# Substitutions in a minibinder against a Clostridiaceae PRC-barrel protein

The target was a PRC-barrel domain-containing protein from Clostridiaceae.

Target sequence: MYRTRDFIFKDVVNLSGNLLGFISDIILNFSDKRVQGFVVTPNSLFKKSLNIFLEDVVSFASIVVVTDTNRRKLLQFSNIKGMNVVNKKGYLIGIVEDILFHKSTFSIKALILSVGFINNFIDGKKILLIDDLILGEKNLLYRGESENLKFSNSPYKLLDLKEKGKA

Starting minibinder: MIEFDNYEEFEEFRKENENNPKYQQLFKLYEEAVKELGKSKIEYGVLGEDKDGNLIAQLLFEDEEDDDVVYVKIFVISKELLEKLEQ

All structures here were computer models, and their effects on binding were predicted rather than measured.

## The binder's sheet and the loop near target H102

The first mutant changed M to L at position 1, D to F at 5, Y to R at 44 and D to N at 67. Set against the starting baseline, it was a far weaker predicted binder, with no reliable placement on the target. Binder Y44 had rested against target R3, L100, I112 and I127, and D5 had formed salt bridges with target R3 and R5. Putting a charge on that largely hydrophobic patch and removing an acid from the arginines were both plausible costs.

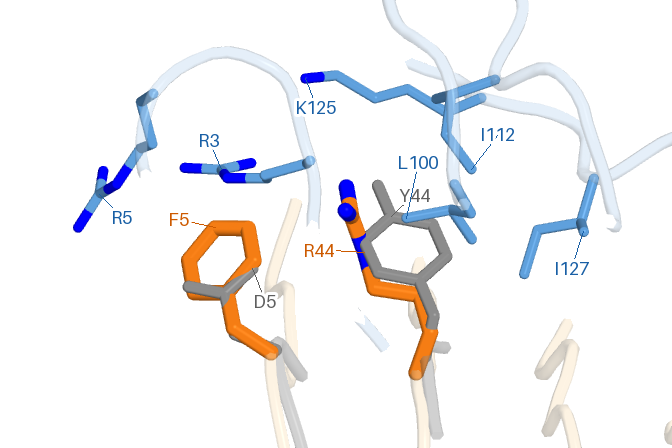
Y to R at 44 and D to F at 5 near target R3, R5, L100 and I112, with old side chains gray, new ones orange and target residues blue. The close-ups each come from a single predicted structure, whose polar contacts are dashed; only those that persist from model to model count as bonds in the text.

Next came D to E at position 67 and K to V at 73, which looked like a wash in the prediction. The longer loop acid stayed against target H102 and added a hydrogen bond to target S104. But the binder shifted, position 73 left target F151, and binder D68 lost its backbone hydrogen bond to target K109.

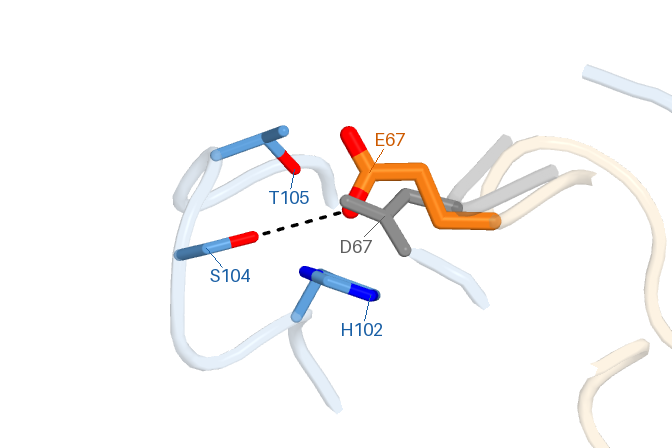
D to E at 67, with target H102, S104 and T105.

With Y to L at position 44, V to I at 46 and E to F at 62 installed, the binder was predicted to be far inferior. No dependable complex emerged, so only the old contacts offered clues. Leucine may have been too small to replace the ring at 44, and phenylalanine could not reproduce binder E62's hydrogen bond to target H102.

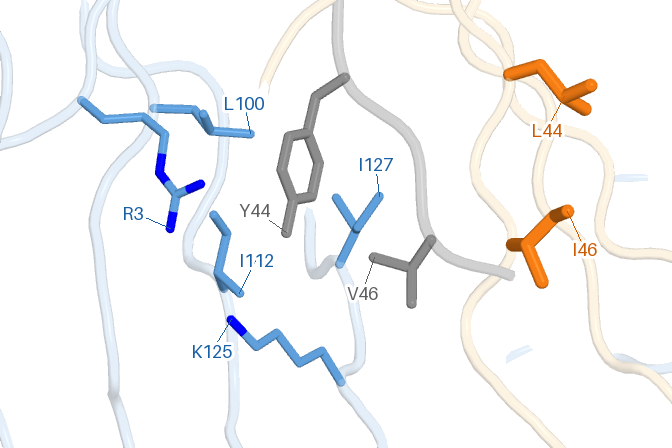
Y to L at 44 and V to I at 46, laid onto the earlier pose near target L100, I112, K125 and I127.

After E to I at position 62, D to E at 67, K to V at 73 and I to T at 74, predicted binding improved, and this mutant became the baseline. The binder repositioned, bringing I62 against target M1, while E67 hydrogen-bonded to target T105 and formed a salt bridge with target K109. On the binder's fourth strand, V73 lay against target L149 and F151, and T74 paired with both backbone to backbone, as in a shared β-sheet. Since the substitutions at 67 and 73 had been neutral as a pair, the gain presumably needed one or both of the others.

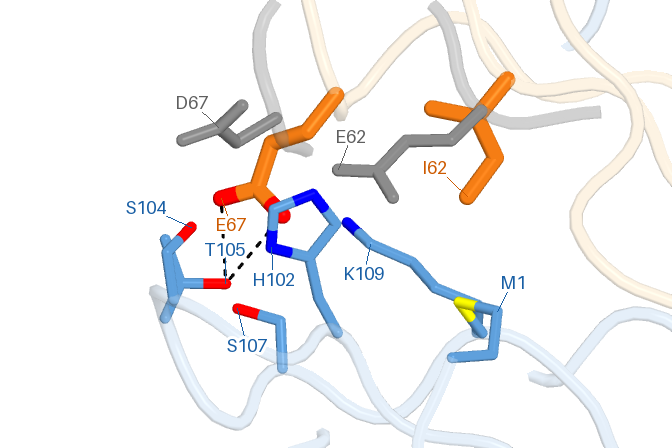
D to E at 67 and E to I at 62, with target M1, H102, T105 and K109.

Changing Q to Y at position 58, L to I at 60 and I to L at 62 was expected to weaken binding greatly. On the third strand, position 58 traded a hydrogen bond to the target I127 backbone for contact with target I122, and both 60 and 62 left target M1. Binder E3 also lost its salt bridge to target K125. Even swaps between isomers may have mattered, since branching determines how a side chain fits.

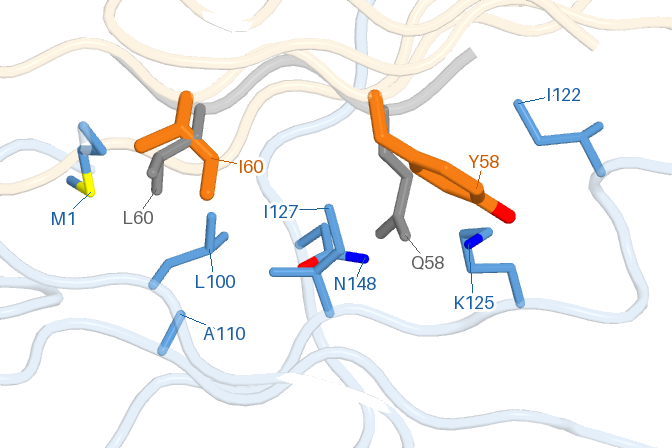
Q to Y at 58 and L to I at 60, with target M1, I122 and I127.

Given E to M at position 43, E to D at 67, Y to R at 71 and F to Y at 75, the binder's modelled hold loosened sharply. Methionine gave up the hydrogen bond to the target M1 backbone, and the shorter acid at 67 kept target H102 but lost T105 and K109. In the shifted complex, binder positions 73 and 75 also drew away from target F151.

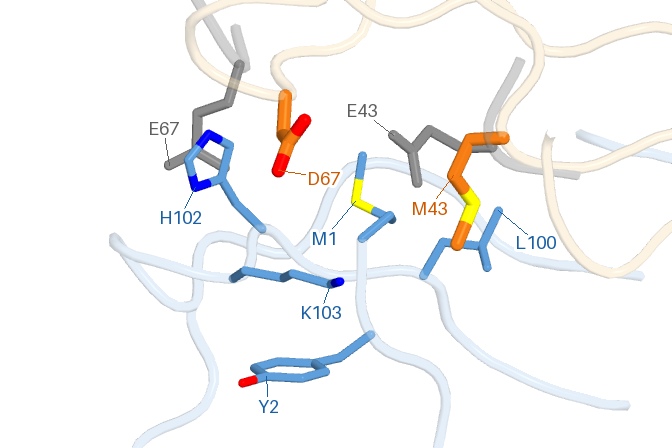
E to D at 67 and E to M at 43 near target M1, L100 and H102, with the old binder laid onto the new pose.

## Around target G124 and the L149 to N153 strand

The mutant with E to P at position 36 and E to N at 43 was a weaker predicted binder than the baseline. N43 preserved the contacts with target M1, and P36 gained a backbone hydrogen bond to target K162, but binder E67 lost target T105. Proline lacks the amide hydrogen a helix uses, so it may have unsettled the second helix.

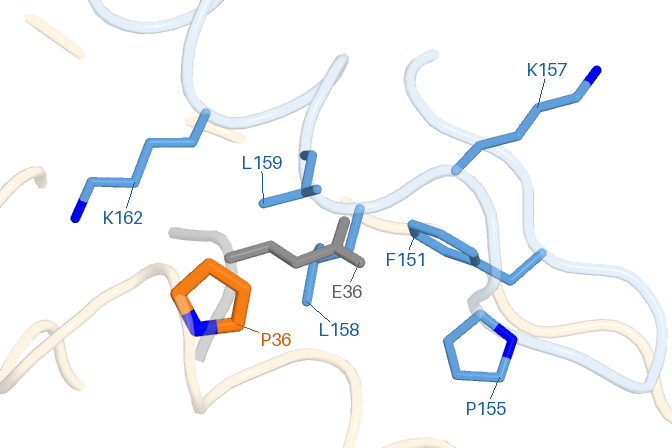
E to P at 36, with target F151, L158 and K162.

Then came G to Y at position 48, Y to K at 71 and L to Y at 81. This looked like an improvement in the model and became the baseline. Where glycine had made no lasting contact, Y48 on the second strand lay against target G124 and hydrogen-bonded to the target K125 backbone. A target glycine leaves room for a ring to approach the main chain, making this the likeliest contribution. K71 and Y81 simply kept contacts with target L149 and N153, respectively.

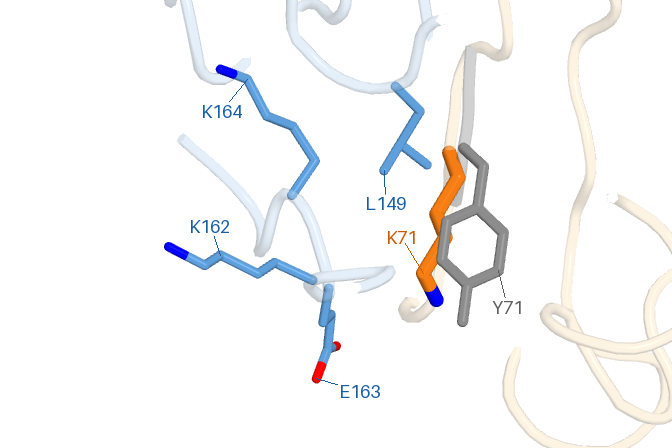
Y to K at 71, with target L149 and K162.

With Y to G at position 48, E to D at 67, V to K at 73 and Y to L at 81, the design was predicted to be much poorer. These reversions shifted the binder and removed the contacts of 48 with target G124 and K125, and of 73 with target L149 and F151. D67 still reached target T105 but lost the salt bridge to K109.

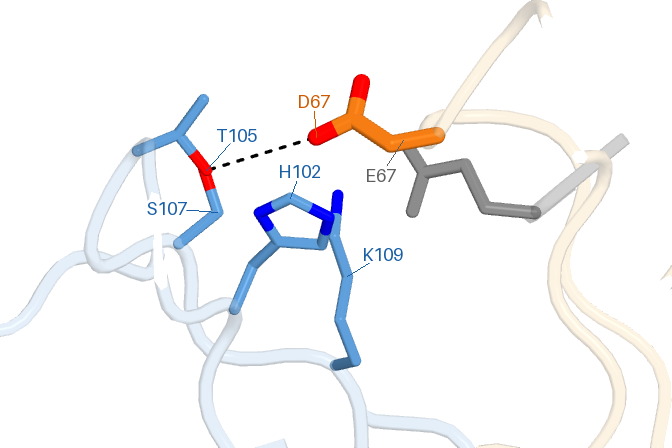
E to D at 67, with target H102, T105 and K109.

Following V to Y at position 73 and Y to L at 81, predicted binding was essentially unchanged, and the baseline stayed. Y73 covered target L149 and F151 as valine had, and L81 still met target N153. Position 73 apparently accepted nonpolar surfaces of quite different sizes, and the ring at 81 seemed dispensable.

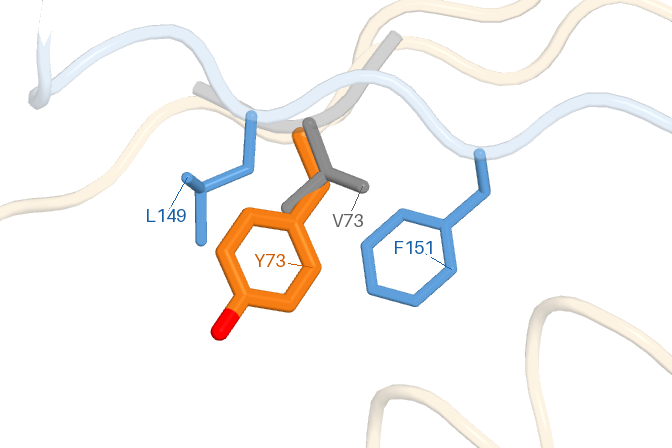
V to Y at 73, with target L149 and F151.

Substituting Y to I at position 44, K to H at 51, V to T at 76 and Y to E at 81 was expected to weaken binding. I44 touched target R3 and L100 but no longer I112 or I127. As the binder moved, position 76 lost its backbone pairing with target F151 and N153, and 81 came away too. H51's new hydrogen bond to target D123 evidently did not compensate.

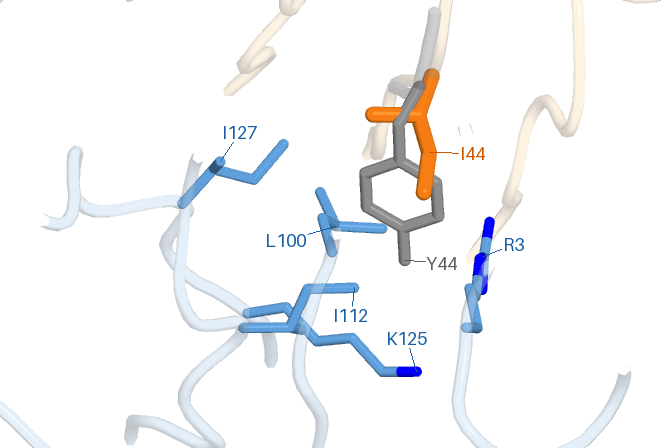
Y to I at 44, with target R3, L100, I112 and I127.

Once G to E at position 45, E to I at 49, L to V at 60 and D to N at 68 were present, the modelled grip loosened drastically. No trustworthy binding arrangement remained. Binder L60 had leaned on target I127, which valine might not reach, and neutral asparagine could not replace D68's salt bridge to target K109. Glutamate at 45 may also have crowded the binder's own fold.

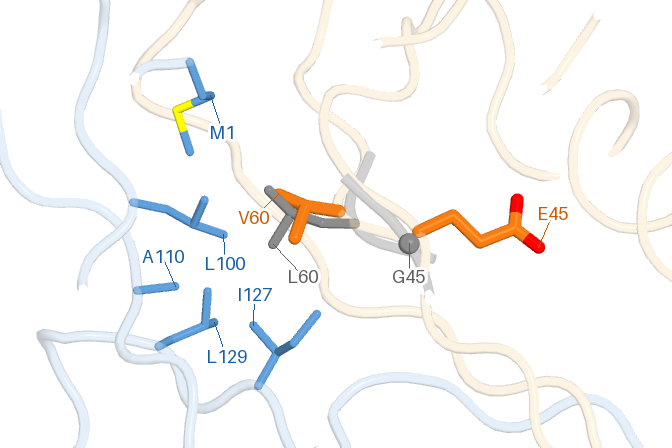
L to V at 60 and G to E at 45, with target M1, L100 and I127.

The mutant carrying L to A at position 29, Y to G at 48 and Q to I at 58 was predicted to bind far more weakly than the baseline. Trimming the helical L29 removed its contact with target F151 and S152, and G48 again gave up target G124 and K125. I58 touched target I127 but could not hydrogen-bond through its side chain. The binder shifted, and V76 lost its pairing with target N153.

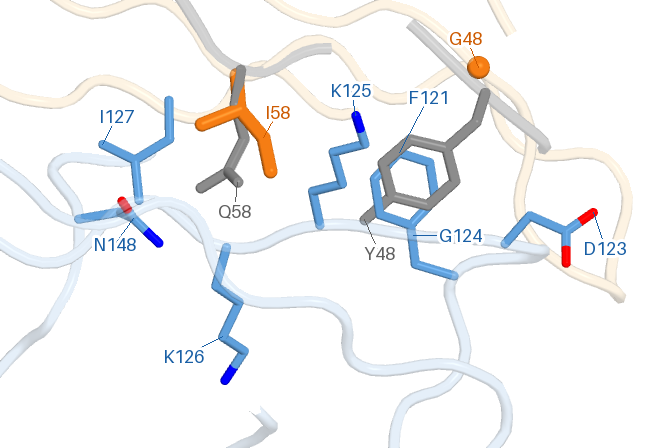
Q to I at 58 and Y to G at 48, with target G124, K125 and I127.

## The second helix and the sheet beside it

E to K at position 36 with F to E at 75 looked, honestly, like no change in the prediction, and was not kept. E75 only grazed target F151, but K36 moved from target L161 onto that ring. Lysine's aliphatic stem may have made up for the missing phenylalanine.

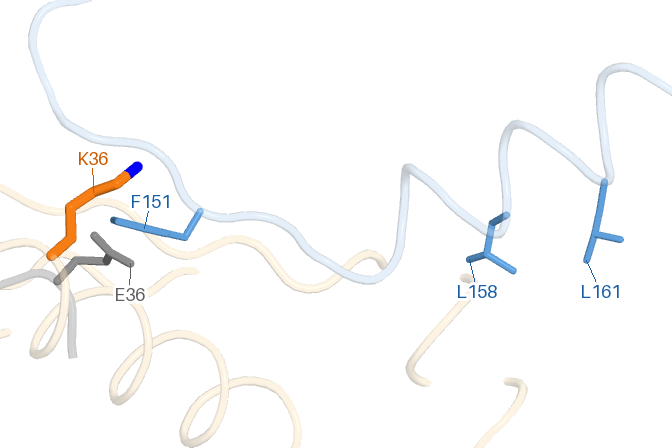
E to K at 36, with target F151, L158 and L161.

With Q to E at position 25 and Q to S at 58 installed, the binder was predicted to be superior and became the baseline. The contacts did not readily explain this. E25 sat against target N153 as glutamine had, and S58 lost the hydrogen bond to the target I127 backbone. Binder Y48 did gain contact with target K125, perhaps because serine allowed a closer approach.

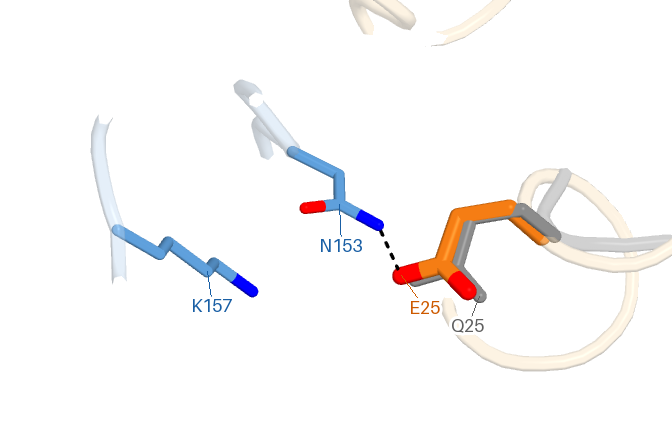
Q to E at 25, with target N153 and K157.

After E to D at position 25, T to I at 74, F to Y at 75 and Y to E at 81, computed binding fell steeply. D25 no longer reached target N153, position 74 lost its pairing with target L149 and F151, and Y75 lay on target L158 instead of F151. Pairing uses main-chain atoms, so threonine's advantage, if any, probably lay in how it seated the strand. The shift also pulled binder Y44 off target L100.

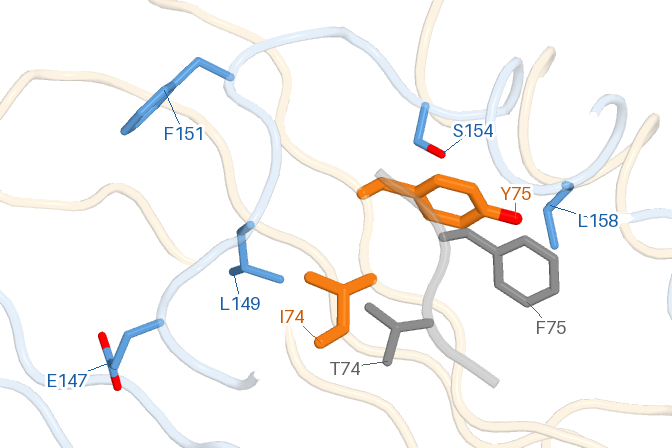
T to I at 74 and F to Y at 75, with target L149, F151 and L158.

Changing N to D at position 19 and V to K at 34 was expected to leave binding as it was, and the baseline stood. Neither site, one in a loop and one in the second helix, held a steady target contact before or after, which probably explained the tolerance.

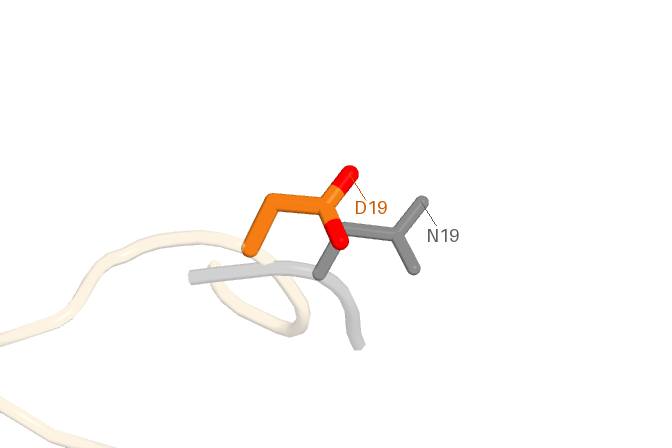
N to D at 19, with no target residue near enough to draw.

Given Y to G at position 48, E to D at 67, K to Y at 71 and V to K at 73, the predicted hold slackened severely. G48 lost target G124 and K125, D67 hydrogen-bonded to target H102 instead of T105 and K109, and K73 left target L149 and F151. The reversions at 48, 67 and 73 had now accompanied a large loss twice, though their individual shares remained unknown.

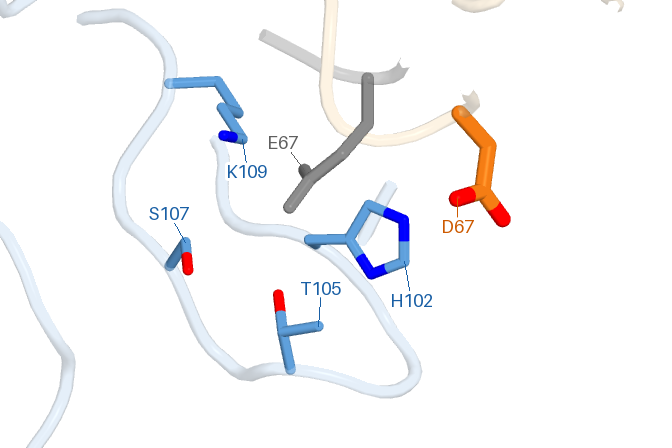
E to D at 67, with target H102, T105 and K109.

## The whole interface

The best design was the baseline that gained E25 and S58, and it also carried Y48, I62, E67, K71, V73, T74 and Y81. It was predicted to bind far better than the start, through a confidently modelled interface.

Final sequence: MIEFDNYEEFEEFRKENENNPKYQELFKLYEEAVKELGKSKIEYGVLYEDKDGNLIASLLFIDEEDEDVVKVVTFVISKEYLEKLEQ

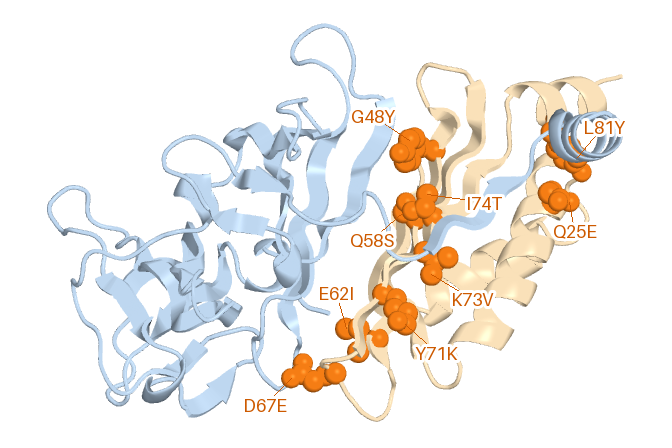
The final complex, with the target pale blue, the binder pale orange and side chains that differ from the start as orange spheres.

Most substitutions were tested in groups, so the preferences are inferences. The predictions favored an aromatic binder Y44 over target L100, I112 and I127, Y48 against target G124 and K125, and aliphatic L60 and I62 on target M1. They also favored a fourth strand paired with target L149 to N153, with threonine at 74, a nonpolar surface at 73 and leucine at 29 beside target F151. Acids suited the basic surroundings: binder E3 and D5 by target R3, R5 and K125, and E67 and D68 by target K109.

The predictions argued against smaller or charged residues at 44, glycine at 48, bulky hydrophobes at 58, aspartate at 67, lysine at 73 and proline in the second helix. Above all, they favored keeping the strand pairing and the hydrophobic patches engaged together.